Interviewer: What surface does this nanobody cover?

Designer: A mostly helical face of a DUF982 domain-containing protein from the Rhizobium/Agrobacterium group, with hydrophobic side chains, acidic ones and a loop. All structures and effects on binding here are computed estimates, not measurements.

Interviewer: The target is MERDNLHIFSPVIISLGDANPDRTISSVEEAAEELLTEWPIDDGDRYYEAVKACLDCITSNADPDFARTAFVQAAEEAGMSIKGDIFRHL

The starting binder is EVQLQASGGGLVQAGGSLRLSCAASGRTGSTKVMAWFRQAPGKEREFVTAITLAKGMTSYTDSVKGRFTISRDNAKNTVYLEMNSLKPEDTAVYYCATANSVLPLFIGEEGEFDYWGQGTQVTVSS

Numbering is sequential along each chain, not an antibody scheme. Hypothetically, would binder edits Lys55 to Ser and Val102 to Phe help or hurt?

Designer: Lys55, in CDR2, touches target Leu36 and Trp39 and hydrogen-bonds to Trp39's backbone. Val102, in CDR3, meets target Glu33 and Leu36. They are predicted to hurt, leaving no reliable placement. Serine may lack reach, or phenylalanine may crowd the helix.

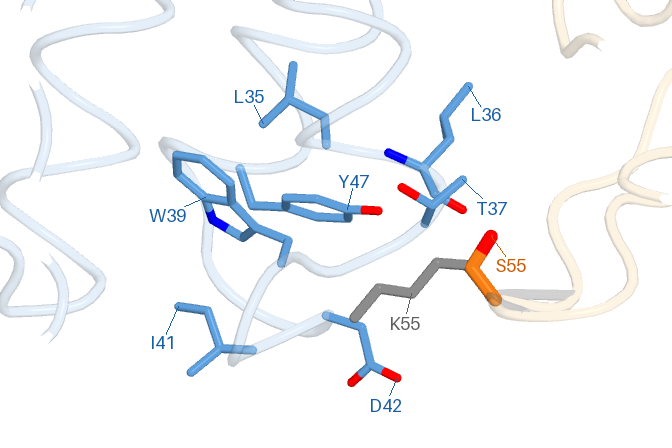
Lys55 to Ser, overlaid on the earlier pose near target Leu36 and Trp39, with the old side chain gray, the new orange and the target blue. In every panel, a dashed line is a polar contact in that particular model; some don't hold up in repeat predictions, and the text doesn't count them.

Interviewer: After Val102 to Arg and Phe106 to Asn, how well does it bind?

Designer: Val102 has those helix contacts, and CDR3's Phe106 covers target Ala32, Leu36, Leu55 and Ile58. Binding is predicted to weaken, with no dependable pose. Polar replacements presumably suit this greasy surface poorly.

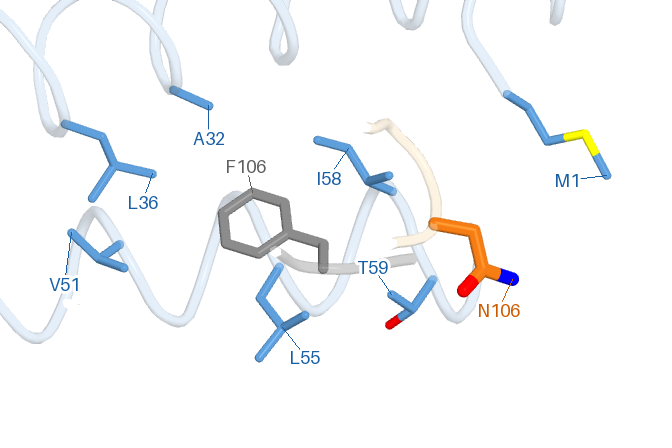
Phe106 to Asn, overlaid on the earlier pose near target Leu36, Leu55 and Ile58.

Interviewer: Do Lys55 to Ala, Phe106 to Leu and Ile107 to Phe make a better binder?

Designer: Lys55 holds the target loop, Phe106 covers the hydrophobic patch, and Ile107 grazes target Ile58. No, a worse one is predicted, its position uncertain. Alanine cannot make lysine's hydrogen bond, though any of these edits could matter.

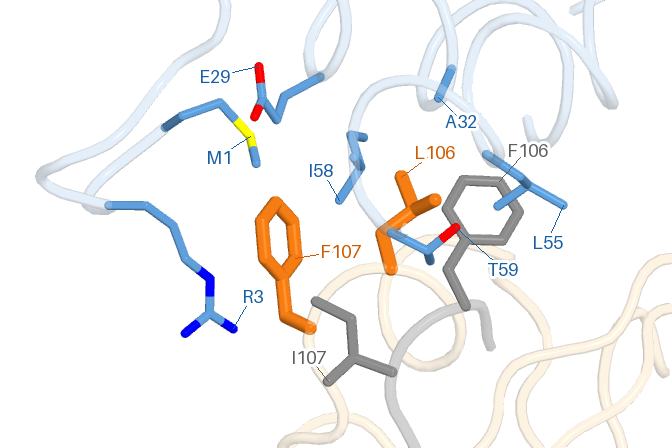
Phe106 to Leu and Ile107 to Phe near target Leu55 and Ile58.

Interviewer: What's the verdict on Phe106 to Leu with Ile107 to Pro?

Designer: Both sit by target Ile58, Phe106 more snugly. The prediction is unfavorable, with no settled pose. Leucine may fit differently, or proline may bend CDR3 awkwardly.

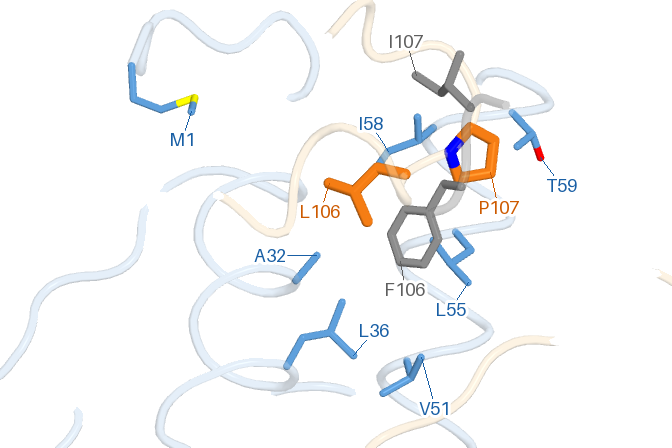
Phe106 to Leu and Ile107 to Pro near target Leu55 and Ile58.

Interviewer: Does the design with Ala54 to Gly and Phe106 to Ile bind less well?

Designer: CDR2's Ala54 rests on target Thr37, and Phe106 on the hydrophobic patch. Yes, less well in the prediction, and it cannot be placed reliably. Glycine may loosen CDR2, or isoleucine's shape may not suit the patch.

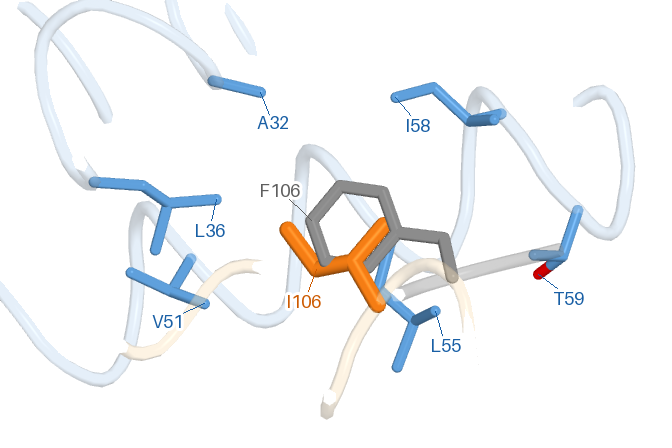
Phe106 to Ile near target Leu36, Leu55 and Ile58.

Interviewer: With Met57 to Phe, Leu103 to Ile and Pro104 to Ala, would it lose grip?

Designer: CDR2's Met57 touches target Leu36 and Tyr48. In CDR3, Leu103 touches target Glu29, and Pro104 has no consistent contact. No, its predicted grip tightens greatly, making this the working design. Phe57 adds target Tyr47 and Val51, Ile103 adds Ile58, and Val102 gains Ala32, while Ala104 stays clear. Fuller hydrophobic packing plausibly explains it, though no edit is isolated.

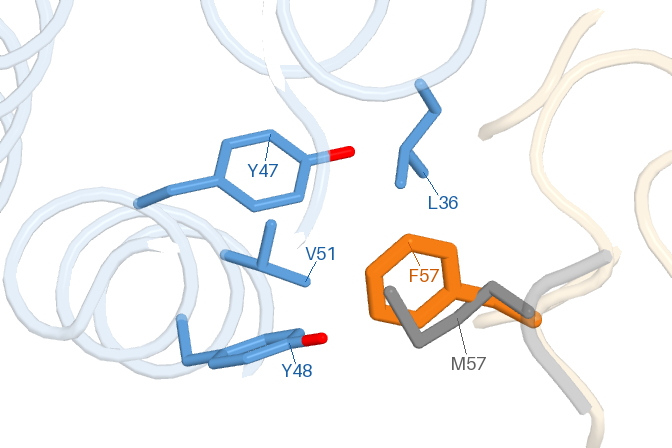
Met57 to Phe among target Leu36, Tyr47, Tyr48 and Val51.

Interviewer: Would Thr52 to Val, Lys55 to Gln and Glu109 to Asp make it worse or better?

Designer: Thr52 and Glu109 make no lasting contact. Lys55 now touches target Leu36, Trp39 and Asp42, hydrogen-bonding to the Trp39 and Ile41 backbones. Much worse, by prediction. Gln55 keeps only Leu36, Val52 also meets it, Asp109 stays clear, and Phe57 loses target Tyr47. Losing lysine's reach and charge beside that acidic loop is a likely cost.

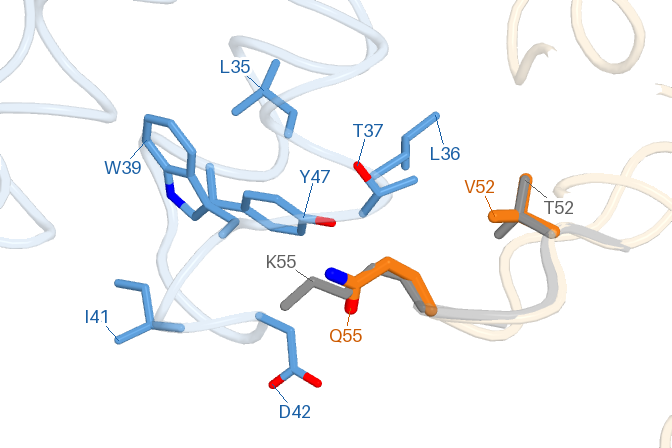
Lys55 to Gln and Thr52 to Val near target Leu36, Trp39 and Asp42.

Interviewer: How does it bind after Phe106 to His and Ile107 to Gln?

Designer: Phe106 covers its patch, now including target Cys54, and Ile107 leans on target Ile58. Predicted binding is far poorer, without a trustworthy pose. A polar ring may be costly to bury there, although glutamine could contribute.

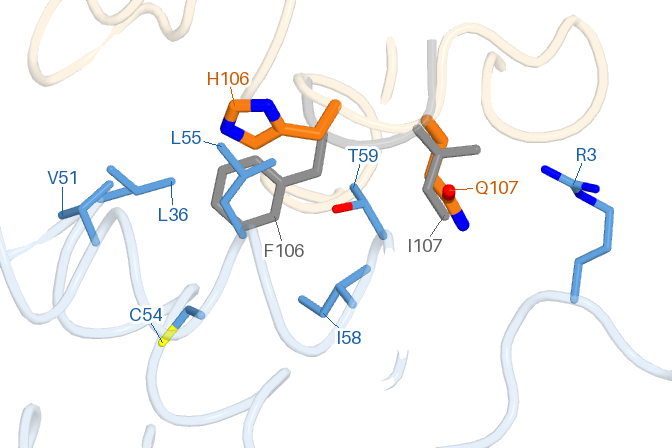
Phe106 to His and Ile107 to Gln, overlaid on the earlier pose near target Leu55 and Ile58.

Interviewer: Do Ile103 to Leu and Ile107 to Thr improve it?

Designer: Both touch target Ile58, and Ile103 also meets Glu29. No, they are predicted to weaken it greatly. Leu103 keeps only Glu29, Thr107 merely brushes Ile58, and Val102 loses target Ala32. Reversing the earlier edit at 103 undoes contacts gained with it, suggesting that isoleucine's branching helps seat CDR3.

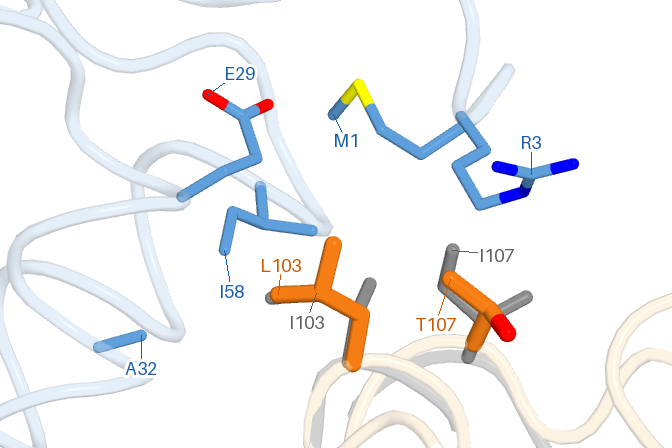
Ile103 to Leu and Ile107 to Thr near target Glu29 and Ile58.

Interviewer: And the verdict on Lys32 to Arg with Phe106 to Pro?

Designer: CDR1's Lys32 forms a salt bridge with target Glu33 and touches Thr37, while Phe106 spans the hydrophobic patch. Favorable: predicted binding strengthens, and this becomes the working design. Arg32 keeps the bridge but loses Thr37. Pro106 contacts only target Leu55, Ile58 and Thr59, so broader packing isn't the explanation. Proline may stiffen CDR3 usefully, or arginine may pair better.

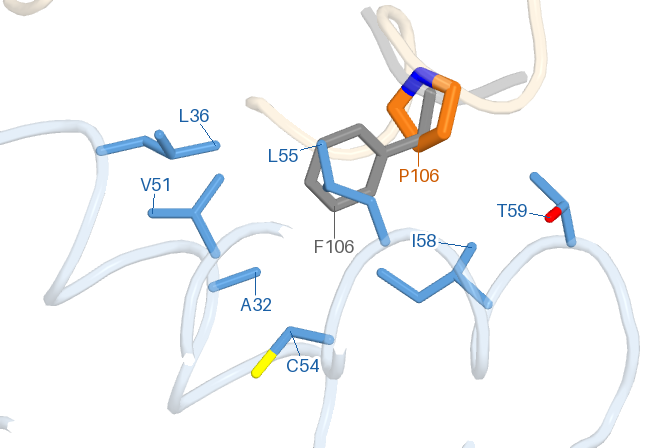
Phe106 to Pro near target Leu55, Ile58 and Thr59.

Interviewer: Does a design with Lys55 to Tyr, Asn100 to Lys and Ile103 to Asn bind less well?

Designer: Lys55 holds the target loop, Asn100 skims target Glu33, and Ile103 spans Glu29 and Ile58. Yes, predicted binding falls sharply, and the pose is unresolved. Losing lysine's amine or isoleucine's hydrophobic surface could each contribute.

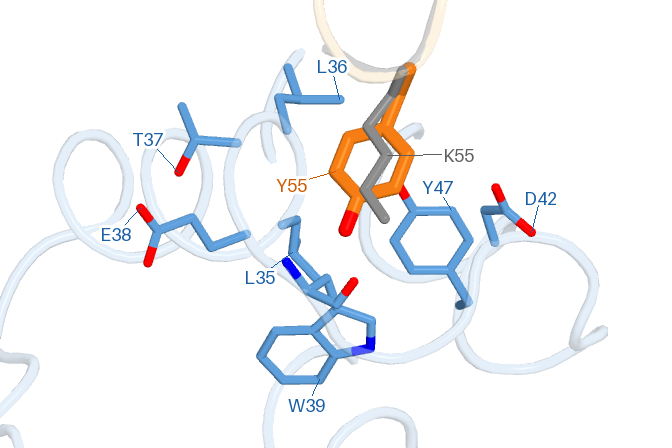
Lys55 to Tyr, overlaid on the earlier pose near target Trp39 and Asp42.

Interviewer: Would Ser101 to Ala, Val102 to His and Ile103 to Arg cost it grip?

Designer: Ser101 lightly touches target Glu33, Val102 sits against Ala32, Glu33 and Leu36, and Ile103 against Glu29 and Ile58. Yes, its modelled grip loosens greatly, with no convincing placement. Despite the nearby acids, this stretch seems to need compact nonpolar packing.

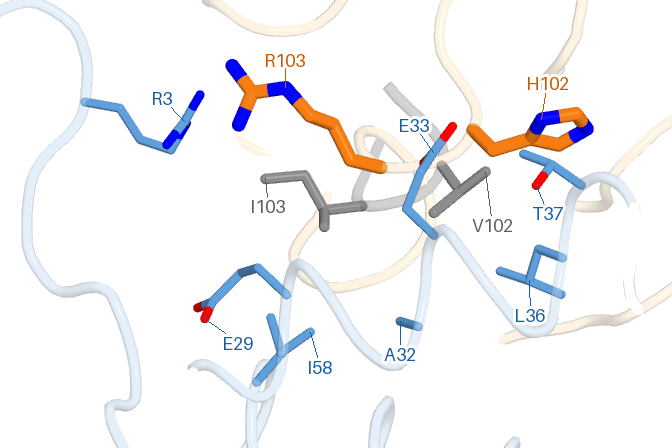
Val102 to His and Ile103 to Arg near target Glu29, Glu33 and Leu36.

Interviewer: Would Ile107 to Lys and Gly111 to Asn help or hurt?

Designer: Ile107 touches target Ile58, and Gly111 has no regular partner. Neither, the prediction says, so the working design stands. Lys107 still meets Ile58, probably through its hydrocarbon stem. Asn111 grazes target Arg3, and Ser101 gains a hydrogen bond to target Glu33, without evident net benefit.

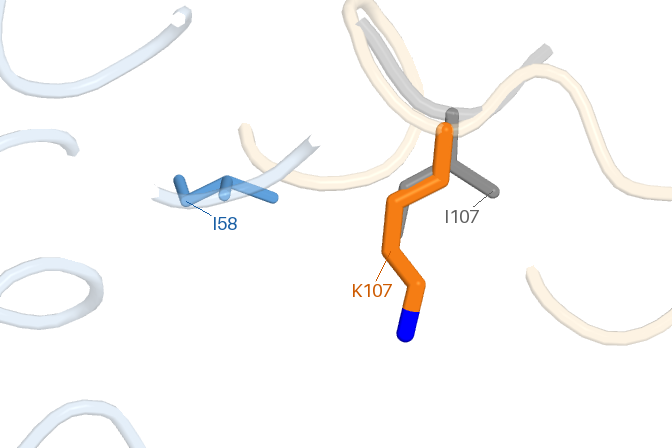
Ile107 to Lys beside target Ile58.

Interviewer: After Ala54 to Tyr and Phe57 to Ile, how does it bind?

Designer: Ala54 meets target Thr37, and Phe57 nestles among Leu36, Tyr47, Tyr48 and Val51. Far less well, as predicted, with no secure pose. Tyrosine may be too bulky, or isoleucine may underfill the aromatic site.

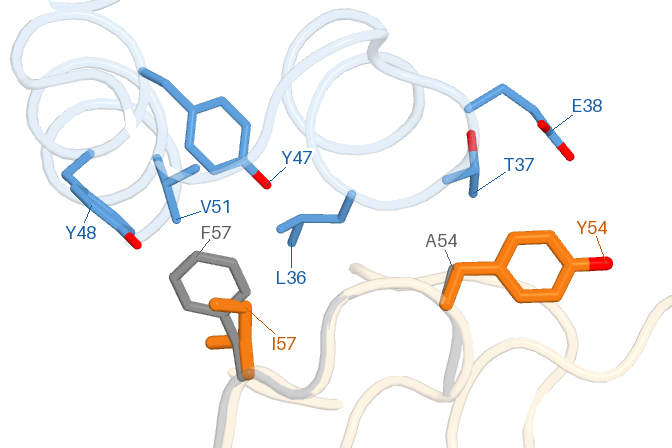
Phe57 to Ile and Ala54 to Tyr near target Thr37, Tyr47 and Tyr48.

Interviewer: Do Leu105 to Phe and Ile107 to Val make it better?

Designer: Leu105 brushes target Leu55, and Ile107 rests on Ile58. No, predicted binding is about the same, and neither edit is kept. Phe105 sits more firmly on Leu55, Val107 only skims target Arg3, Ile58 and Thr59, and Arg32 gains Thr37. Gains and losses may cancel.

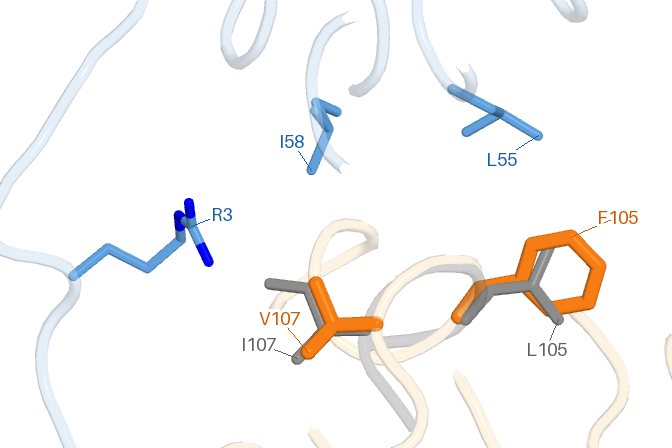
Ile107 to Val and Leu105 to Phe near target Arg3, Leu55 and Ile58.

Interviewer: What's the verdict on Ile107 to Lys with Gly108 to Gln?

Designer: Ile107 contacts target Ile58, while Gly108 has no stable contact. Favorable: stronger predicted binding, so both are kept. Lys107 retains Ile58, Gln108 stays clear, Ser101 hydrogen-bonds to target Glu33, and Arg32 loses its salt bridge. Those contacts don't explain the gain. Lys107 with Asn111 changed little, so replacing Gly108 may matter, perhaps by restraining the loop.

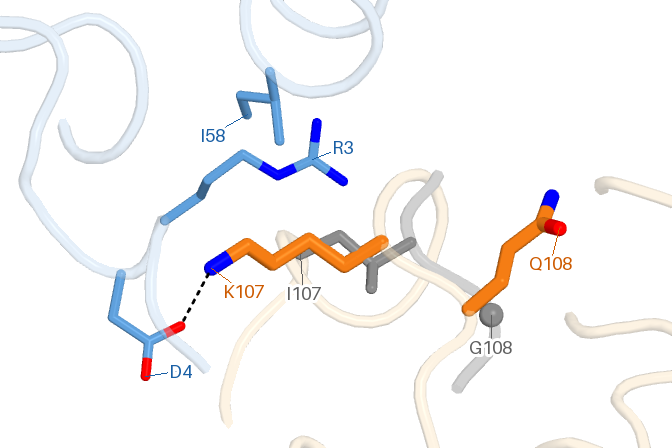
Ile107 to Lys and Gly108 to Gln near target Arg3, Asp4 and Ile58.

Interviewer: Which design comes out best?

Designer: That one, with a confidently modelled interface and far better predicted binding than the start. It carries Arg32, Phe57, Ile103, Ala104, Pro106, Lys107 and Gln108: EVQLQASGGGLVQAGGSLRLSCAASGRTGSTRVMAWFRQAPGKEREFVTAITLAKGFTSYTDSVKGRFTISRDNAKNTVYLEMNSLKPEDTAVYYCATANSVIALPKQEEGEFDYWGQGTQVTVSS

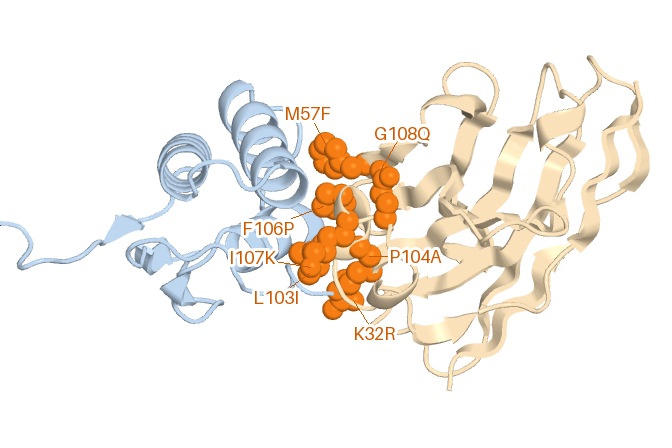
The final complex, target pale blue and binder pale orange, with side chains that differ from the start as orange spheres.

Interviewer: What does this target want from a binder?

Designer: In CDR2, the predictions favor small Ala54 against target Thr37, long, positive Lys55 reaching the Trp39 backbone, and aromatic Phe57 among Leu36, Tyr47, Tyr48 and Val51. In CDR3, they favor Ser101 hydrogen-bonding to target Glu33, compact Val102 and Ile103 along the helices, and Pro106 against target Leu55 and Ile58. Position 107 accommodates isoleucine, valine or lysine.

They argue against replacing Lys55, adding bulk at 54 or 102, and putting polar side chains at 102, 103 or 106. Hydrophobicity alone seems insufficient, since designs with leucine or isoleucine at 106 also fare worse. Because every design combines edits, each preference remains an inference.